Designing a nanobody against UPF0102 protein L21SP5_01635

Our target is the UPF0102 protein L21SP5_01635 from Bacteroidota, possibly one domain of it: MSQHSETGKWGEALAVDFFAKKKFKIEATNWHWHNKEIDLIVSNQREIIFVEVKTRTAGVLAKPEEALTRAKQKHLLQAANAYIIDHDINKEARFDVITIWINGKQHNLKHTPNAFGPQW

Our starting nanobody, numbered sequentially and not by an antibody scheme, is: QVQLQESGGGLVQAGGSLRLSCAASERTSSTYSMGWFRQGPGKEREFAAAIIWRGGRTYYADSVKGRFTISRDNDKNTVYLQMNSLKPDDTAVYYCAASTLNIPNAIGNEGYYAYWGQGTQVTVSS

Folding the sequences together gives this model.
């Protein structure tokens, strides 16, 4: 993030725009709980979605696009539970990933709904 | 605020059976799921079984499939874990857990669960 903070901010803005165009309300960006962070939280009348945003650029070691590590999943789930409790949310919840590839002035965006894979 | 209370633990000989119960003090989100984790001596806590409240779908760790059955009583906000054909390796503290999230693919991850009981000891002697 810090080495590519401008690129990361652009990726986060693209993710916000993606969900806004789909008529989701933006509930929070970069929401922190203890030492954990959720990049983006959006909702509609039926669901609340916790979103991890991954941004990649050429020549930079990118976070794996595949499934999040077990430890990272645990931390994200704990933060999501805290948000739901703190805000008394009664909507169904899900966890999504937005992956953005930036190539010069262009980008590609992939939305992966329900991004936690089968564990059993 | 949900409080979970386990009961039914104890000492049993190998091949025997026990039934654990976990009552939730208050509750009532249609997005609840509940499950059981266990921690044997010197081991990390591991997933055993869970049930999704809507629809009642169940999930089991491979180590307990065919021997353990999770069930629920919607009226009492209670889940049960029927443990048959118990082995010494099943010796553990068993924890009840509950989640406010409806993300079935995460059901075996400890972070999925917001509420935890204090645990009940199950000891299986050879």

All structures and effects here come from comparing computed predictions, and none is measured.

G111D, in the binder's CDR3, is expected to raise affinity for the target greatly. Glycine offers only a backbone hydrogen bond to N81, on a target helix. Aspartate keeps that bond, rests against target K74, L77 and Q78, and hydrogen-bonds to Q78. A negative side chain near a lysine plausibly suits this spot. Contacts shift elsewhere too: the binder's Q1 reaches target I85 and D88, while its T100 and L101 let go of N81. We carry G111D forward as the running best.

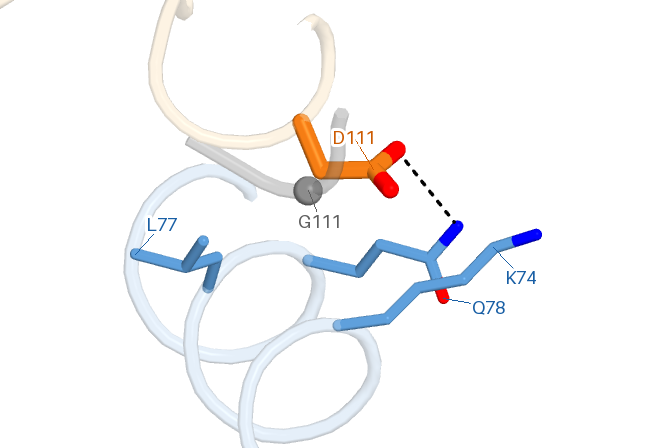
G111D beside target K74, L77 and Q78, with the old side chain gray, the new one orange and the target's residues blue. Each close-up shows one of several predicted models, with close polar atoms joined by dashes; the description keeps to bonds found in a majority of the models.

It seems from the prediction that A114I, when placed in the running best, is highly unfavorable to binding. This CDR3 alanine lies against target N81 and I85, whereas isoleucine touches only N81. The binder also loses the hydrogen bonds from Q1 and the one from D111 to target Q78. My inference is that a branched side chain is too bulky to sit this close to the helix. We keep the alanine.

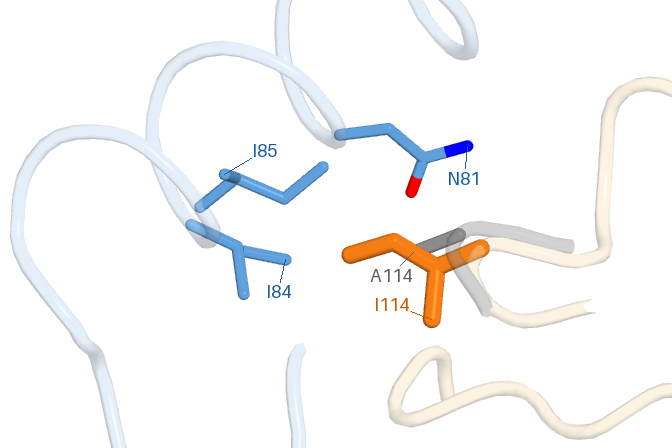
A114I with target N81, I84 and I85.

Against the target, the R54G variant is predicted to perform worse than the running best. Here we are in CDR2, where the arginine forms a salt bridge with E92, on a target strand. Glycine has neither the reach nor the charge, and makes no lasting contact. Losing that charge pair is the likely cost, so R54 stays.

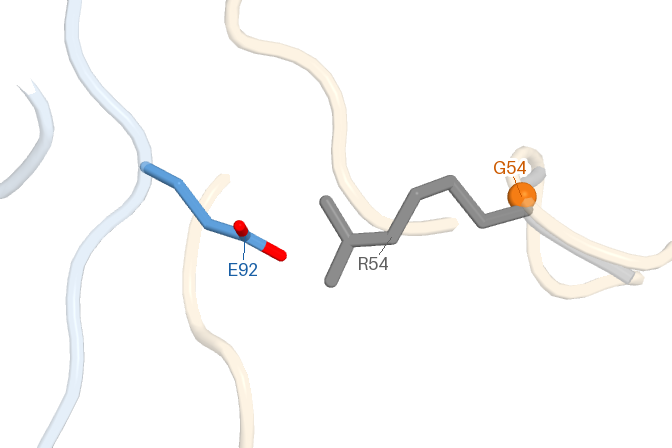
R54G with target E92.

Now T100A, in CDR3: a better binder, by prediction. With threonine, the backbone at this position hydrogen-bonds to the backbone of target A93. With alanine the pose shifts, so that the backbone bonds to target N81 and the residue nestles against N81, I84 and I85. The binder's S99 gains a hydrogen bond to N81, its L101 meets A80, and its S30 moves from N90 to I85, although Q1 loses its bonds. A small nonpolar side chain probably lets the loop settle against the helix's isoleucines. T100A joins G111D in the running best.

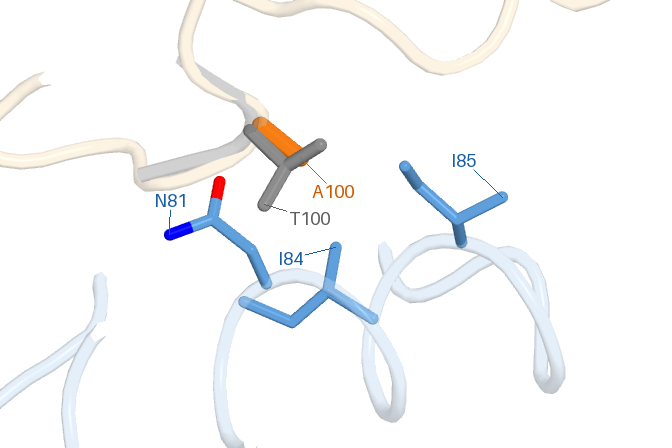
T100A with target N81, I84 and I85, the old binder laid onto the new pose.

Judged against the running best, S30T confers essentially no change in predicted binding. Serine and threonine at this CDR1 position both touch target I85, so the extra methyl group seems to be tolerated without adding much. Elsewhere, the binder's R54 and I103 pick up target N90 and Q119 respectively, and its A100 stops leaning on N81. We stay with serine.

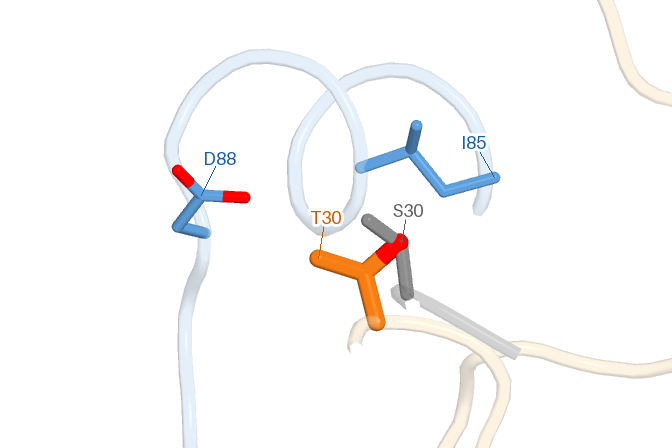
S30T with target I85 and D88.

The binder bearing A106M is modelled to engage the target more tightly than the running best does. Alanine at this CDR3 position touches only target P118, while methionine also reaches G117 and L77. Its long, flexible, nonpolar side chain appears to span the space between the helix and the target's C-terminal stretch. Nearby, the binder's L101 gains L77, D111 contacts K74, and E110 forms a salt bridge with R70, though Y112 leaves P118. We carry A106M forward as well.

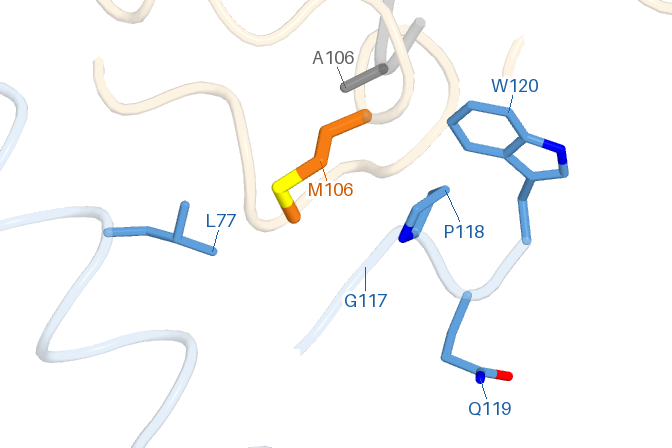
A106M with target L77, G117, P118, Q119 and W120.

S99Y in the binder is expected to lower affinity for the target sharply. This CDR3 serine hydrogen-bonds to target N81. With tyrosine, the prediction finds no reliable placement for the binder, so we have no new contacts to read. Tyrosine also has a hydroxyl, but carries it at the far end of a large ring, which may simply not fit. The serine stays.

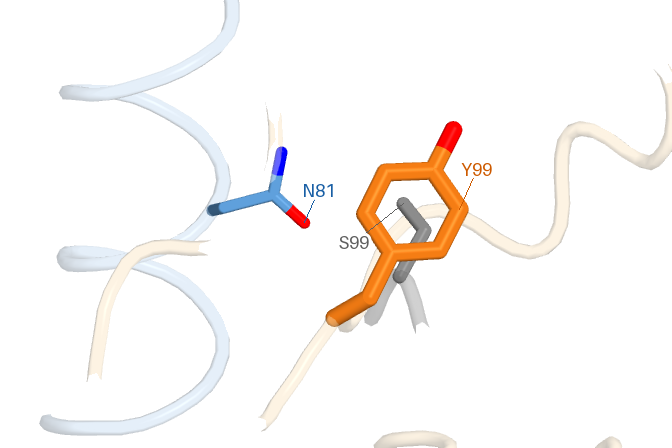
S99Y with target N81.

It seems that S99K, when modelled in the running best, is strongly unfavorable to binding. Lysine can donate hydrogen bonds and is more flexible than tyrosine, yet in place of the serine's bond to target N81 we again get an uncertain complex. Both replacements are much longer than serine, which points to size as the shared difficulty. We leave this change behind.

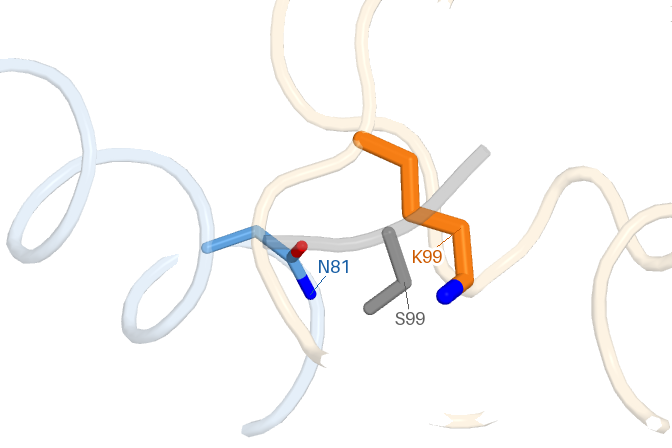
S99K with target N81.

Against the target, the N102Y variant performs worse than the running best in the prediction. The CDR3 asparagine lies along target K91 and E92, and its backbone hydrogen-bonds to that of A93. Tyrosine preserves the backbone bond and the contact with E92 but gives up K91, and the binder's S30 comes away from I85. A compact polar side chain may suit this charged stretch better than an aromatic ring. We retain N102.

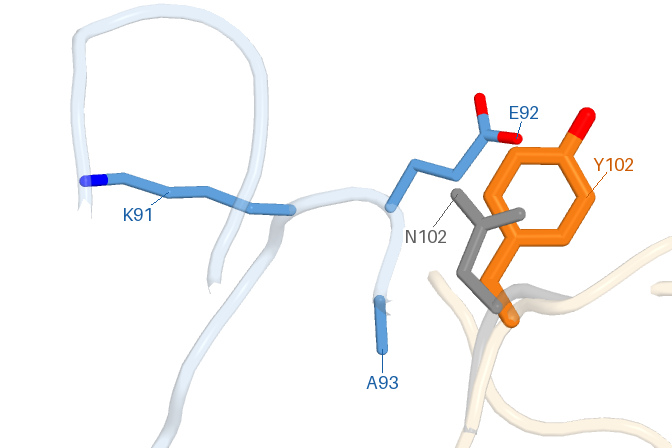
N102Y with target K91, E92 and A93.

Back in CDR1, S30Y: a much worse binder, as computed. In the running best, the serine touches target I85 and hydrogen-bonds to D88. Tyrosine keeps only the I85 contact, and farther off, the binder's L101 loses L77 and its E110 loses the salt bridge with R70. Since threonine is tolerated here, I would infer that the position has room for a small hydroxyl side chain but not for a ring. We keep S30.

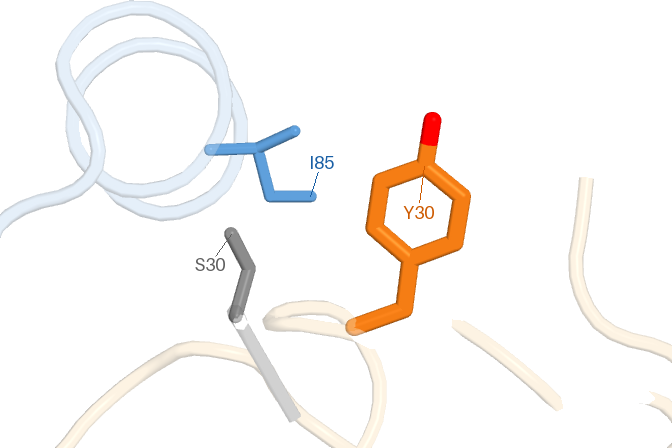
S30Y with target I85, the old binder laid onto the new pose.

Judged against the running best, Y112R is predicted to confer greatly diminished binding. This CDR3 tyrosine only grazes target L77 and N81. With arginine, the backbone hydrogen-bonds to N81 and the binder's M106 gains target W120, while the salt bridge from E110 to R70 disappears. Those contacts do not explain so large a drop. Perhaps the tyrosine supports the loop's shape, or a positive charge is unwelcome near target R70 and K74. The tyrosine stays.

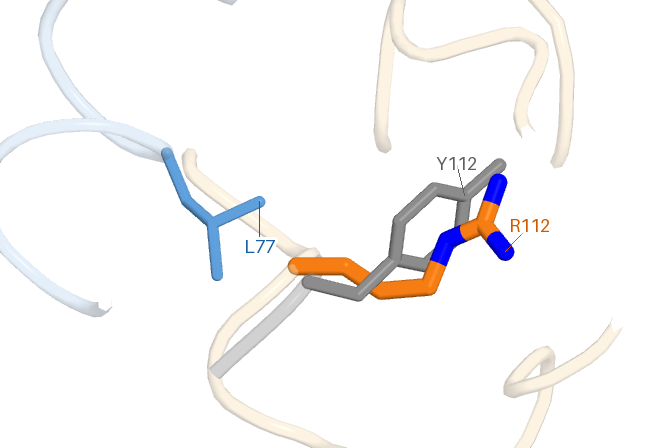
Y112R with target L77.

The binder bearing Y59N is expected to engage the target more tightly than the running best does. Neither tyrosine nor asparagine at this CDR2 position makes a steady contact with the target, so the contacts leave the gain unexplained. The salt bridge from binder E110 to target R70 is lost here too, which warns us against blaming it for the earlier drops. Y59N joins G111D/T100A/A106M in the running best.

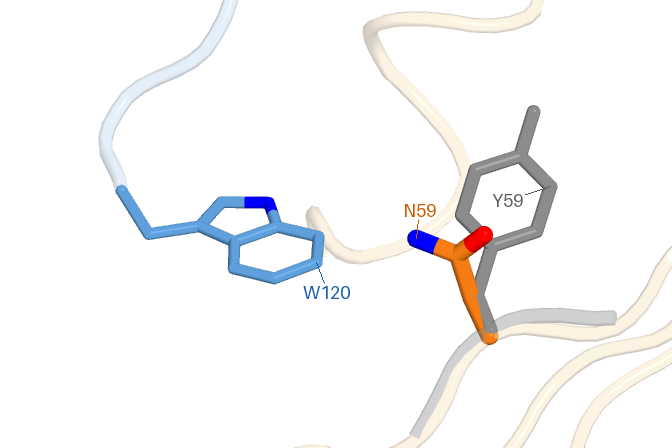
Y59N with target W120.

S99F in the binder is expected to lower affinity for the target substantially. Phenylalanine cannot replace the serine's hydrogen bond to target N81, and once more no trustworthy pose emerges. We have now seen polar aromatic, charged and nonpolar aromatic side chains behave alike here, consistent with a need for something small that can bond to N81. We hold on to the serine.

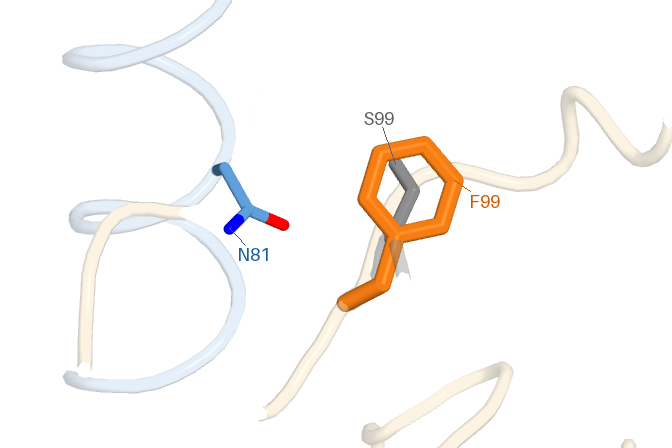
S99F with target N81.

It seems that Y112R, now placed in the running best that carries Y59N, is again highly unfavorable to predicted binding. As before, the tyrosine's light touch on target L77 and N81 gives way to a backbone hydrogen bond to N81. This time the binder's P104 gains target E92, while its N102 loses K91 and its Y115 loses N81. The side effects differ but the outcome repeats, suggesting that Y112 matters more than its sparse contacts imply. We keep it.

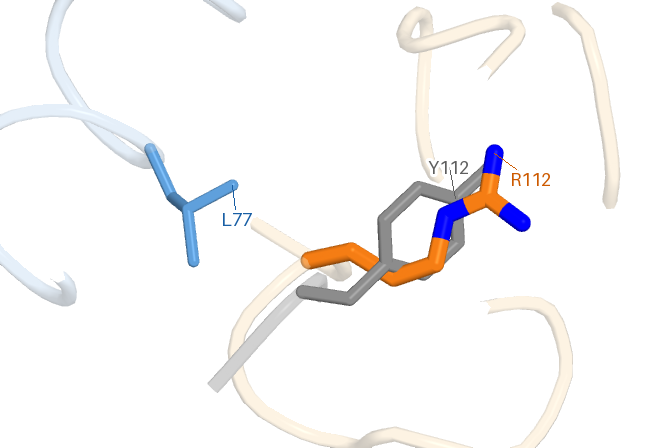
Y112R with target L77.

Against the target, the G108S variant is predicted to perform on par with the running best. Neither glycine nor serine at this CDR3 position holds any contact with the target, and the loop apparently accommodates the small addition. We do not carry it forward.

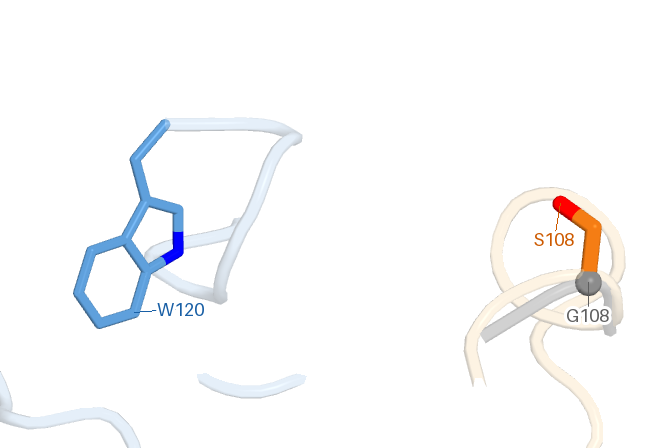
G108S with target W120.

Our best design overall is Y59N/T100A/A106M/G111D, which has a confidently modelled interface and is predicted to bind far better than the start: QVQLQESGGGLVQAGGSLRLSCAASERTSSTYSMGWFRQGPGKEREFAAAIIWRGGRTNYADSVKGRFTISRDNDKNTVYLQMNSLKPDDTAVYYCAASALNIPNMIGNEDYYAYWGQGTQVTVSS

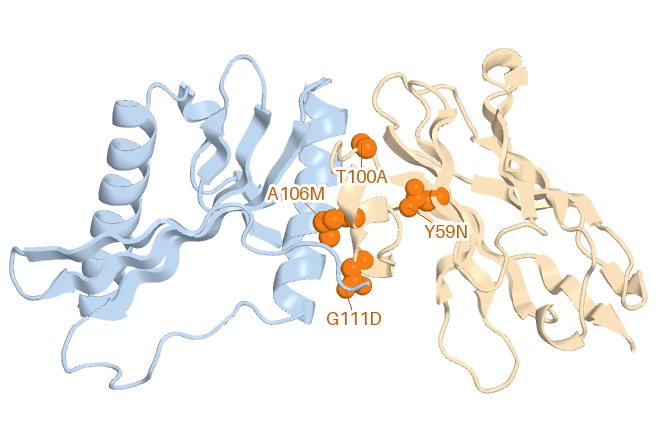
The whole final complex, with the target pale blue, the binder pale orange and the side chains that differ from the start as orange spheres.

So what does this target want from a binder? The predictions favor a CDR3 that lies close along the helical surface around target N81. That means small residues: serine at binder position 99 to hydrogen-bond to N81, alanine at 100 against I84 and I85, and alanine at 114. Y115 adds contact with N81 and I85, and a serine or threonine at 30 also touches I85.

Larger nonpolar side chains are favored beside that snug patch. In the final model, binder L101 covers target L77, A80, N81 and F95, I103 meets A93 and F95, and M106 rests on L77. The polar edges call for matching chemistry: aspartate at binder position 111, which ends up against target K74 and salt-bridged to R70, and asparagine at 102 along K91 and E92, with its backbone bonded to A93. Asparagine at 59 is also favored, for reasons the contacts do not reveal.

The predictions argue against bulk at binder positions 30, 99, 102 and 114, against arginine in place of Y112, and against trading R54 for glycine, even though that arginine's salt bridge to target E92 does not appear in the final model.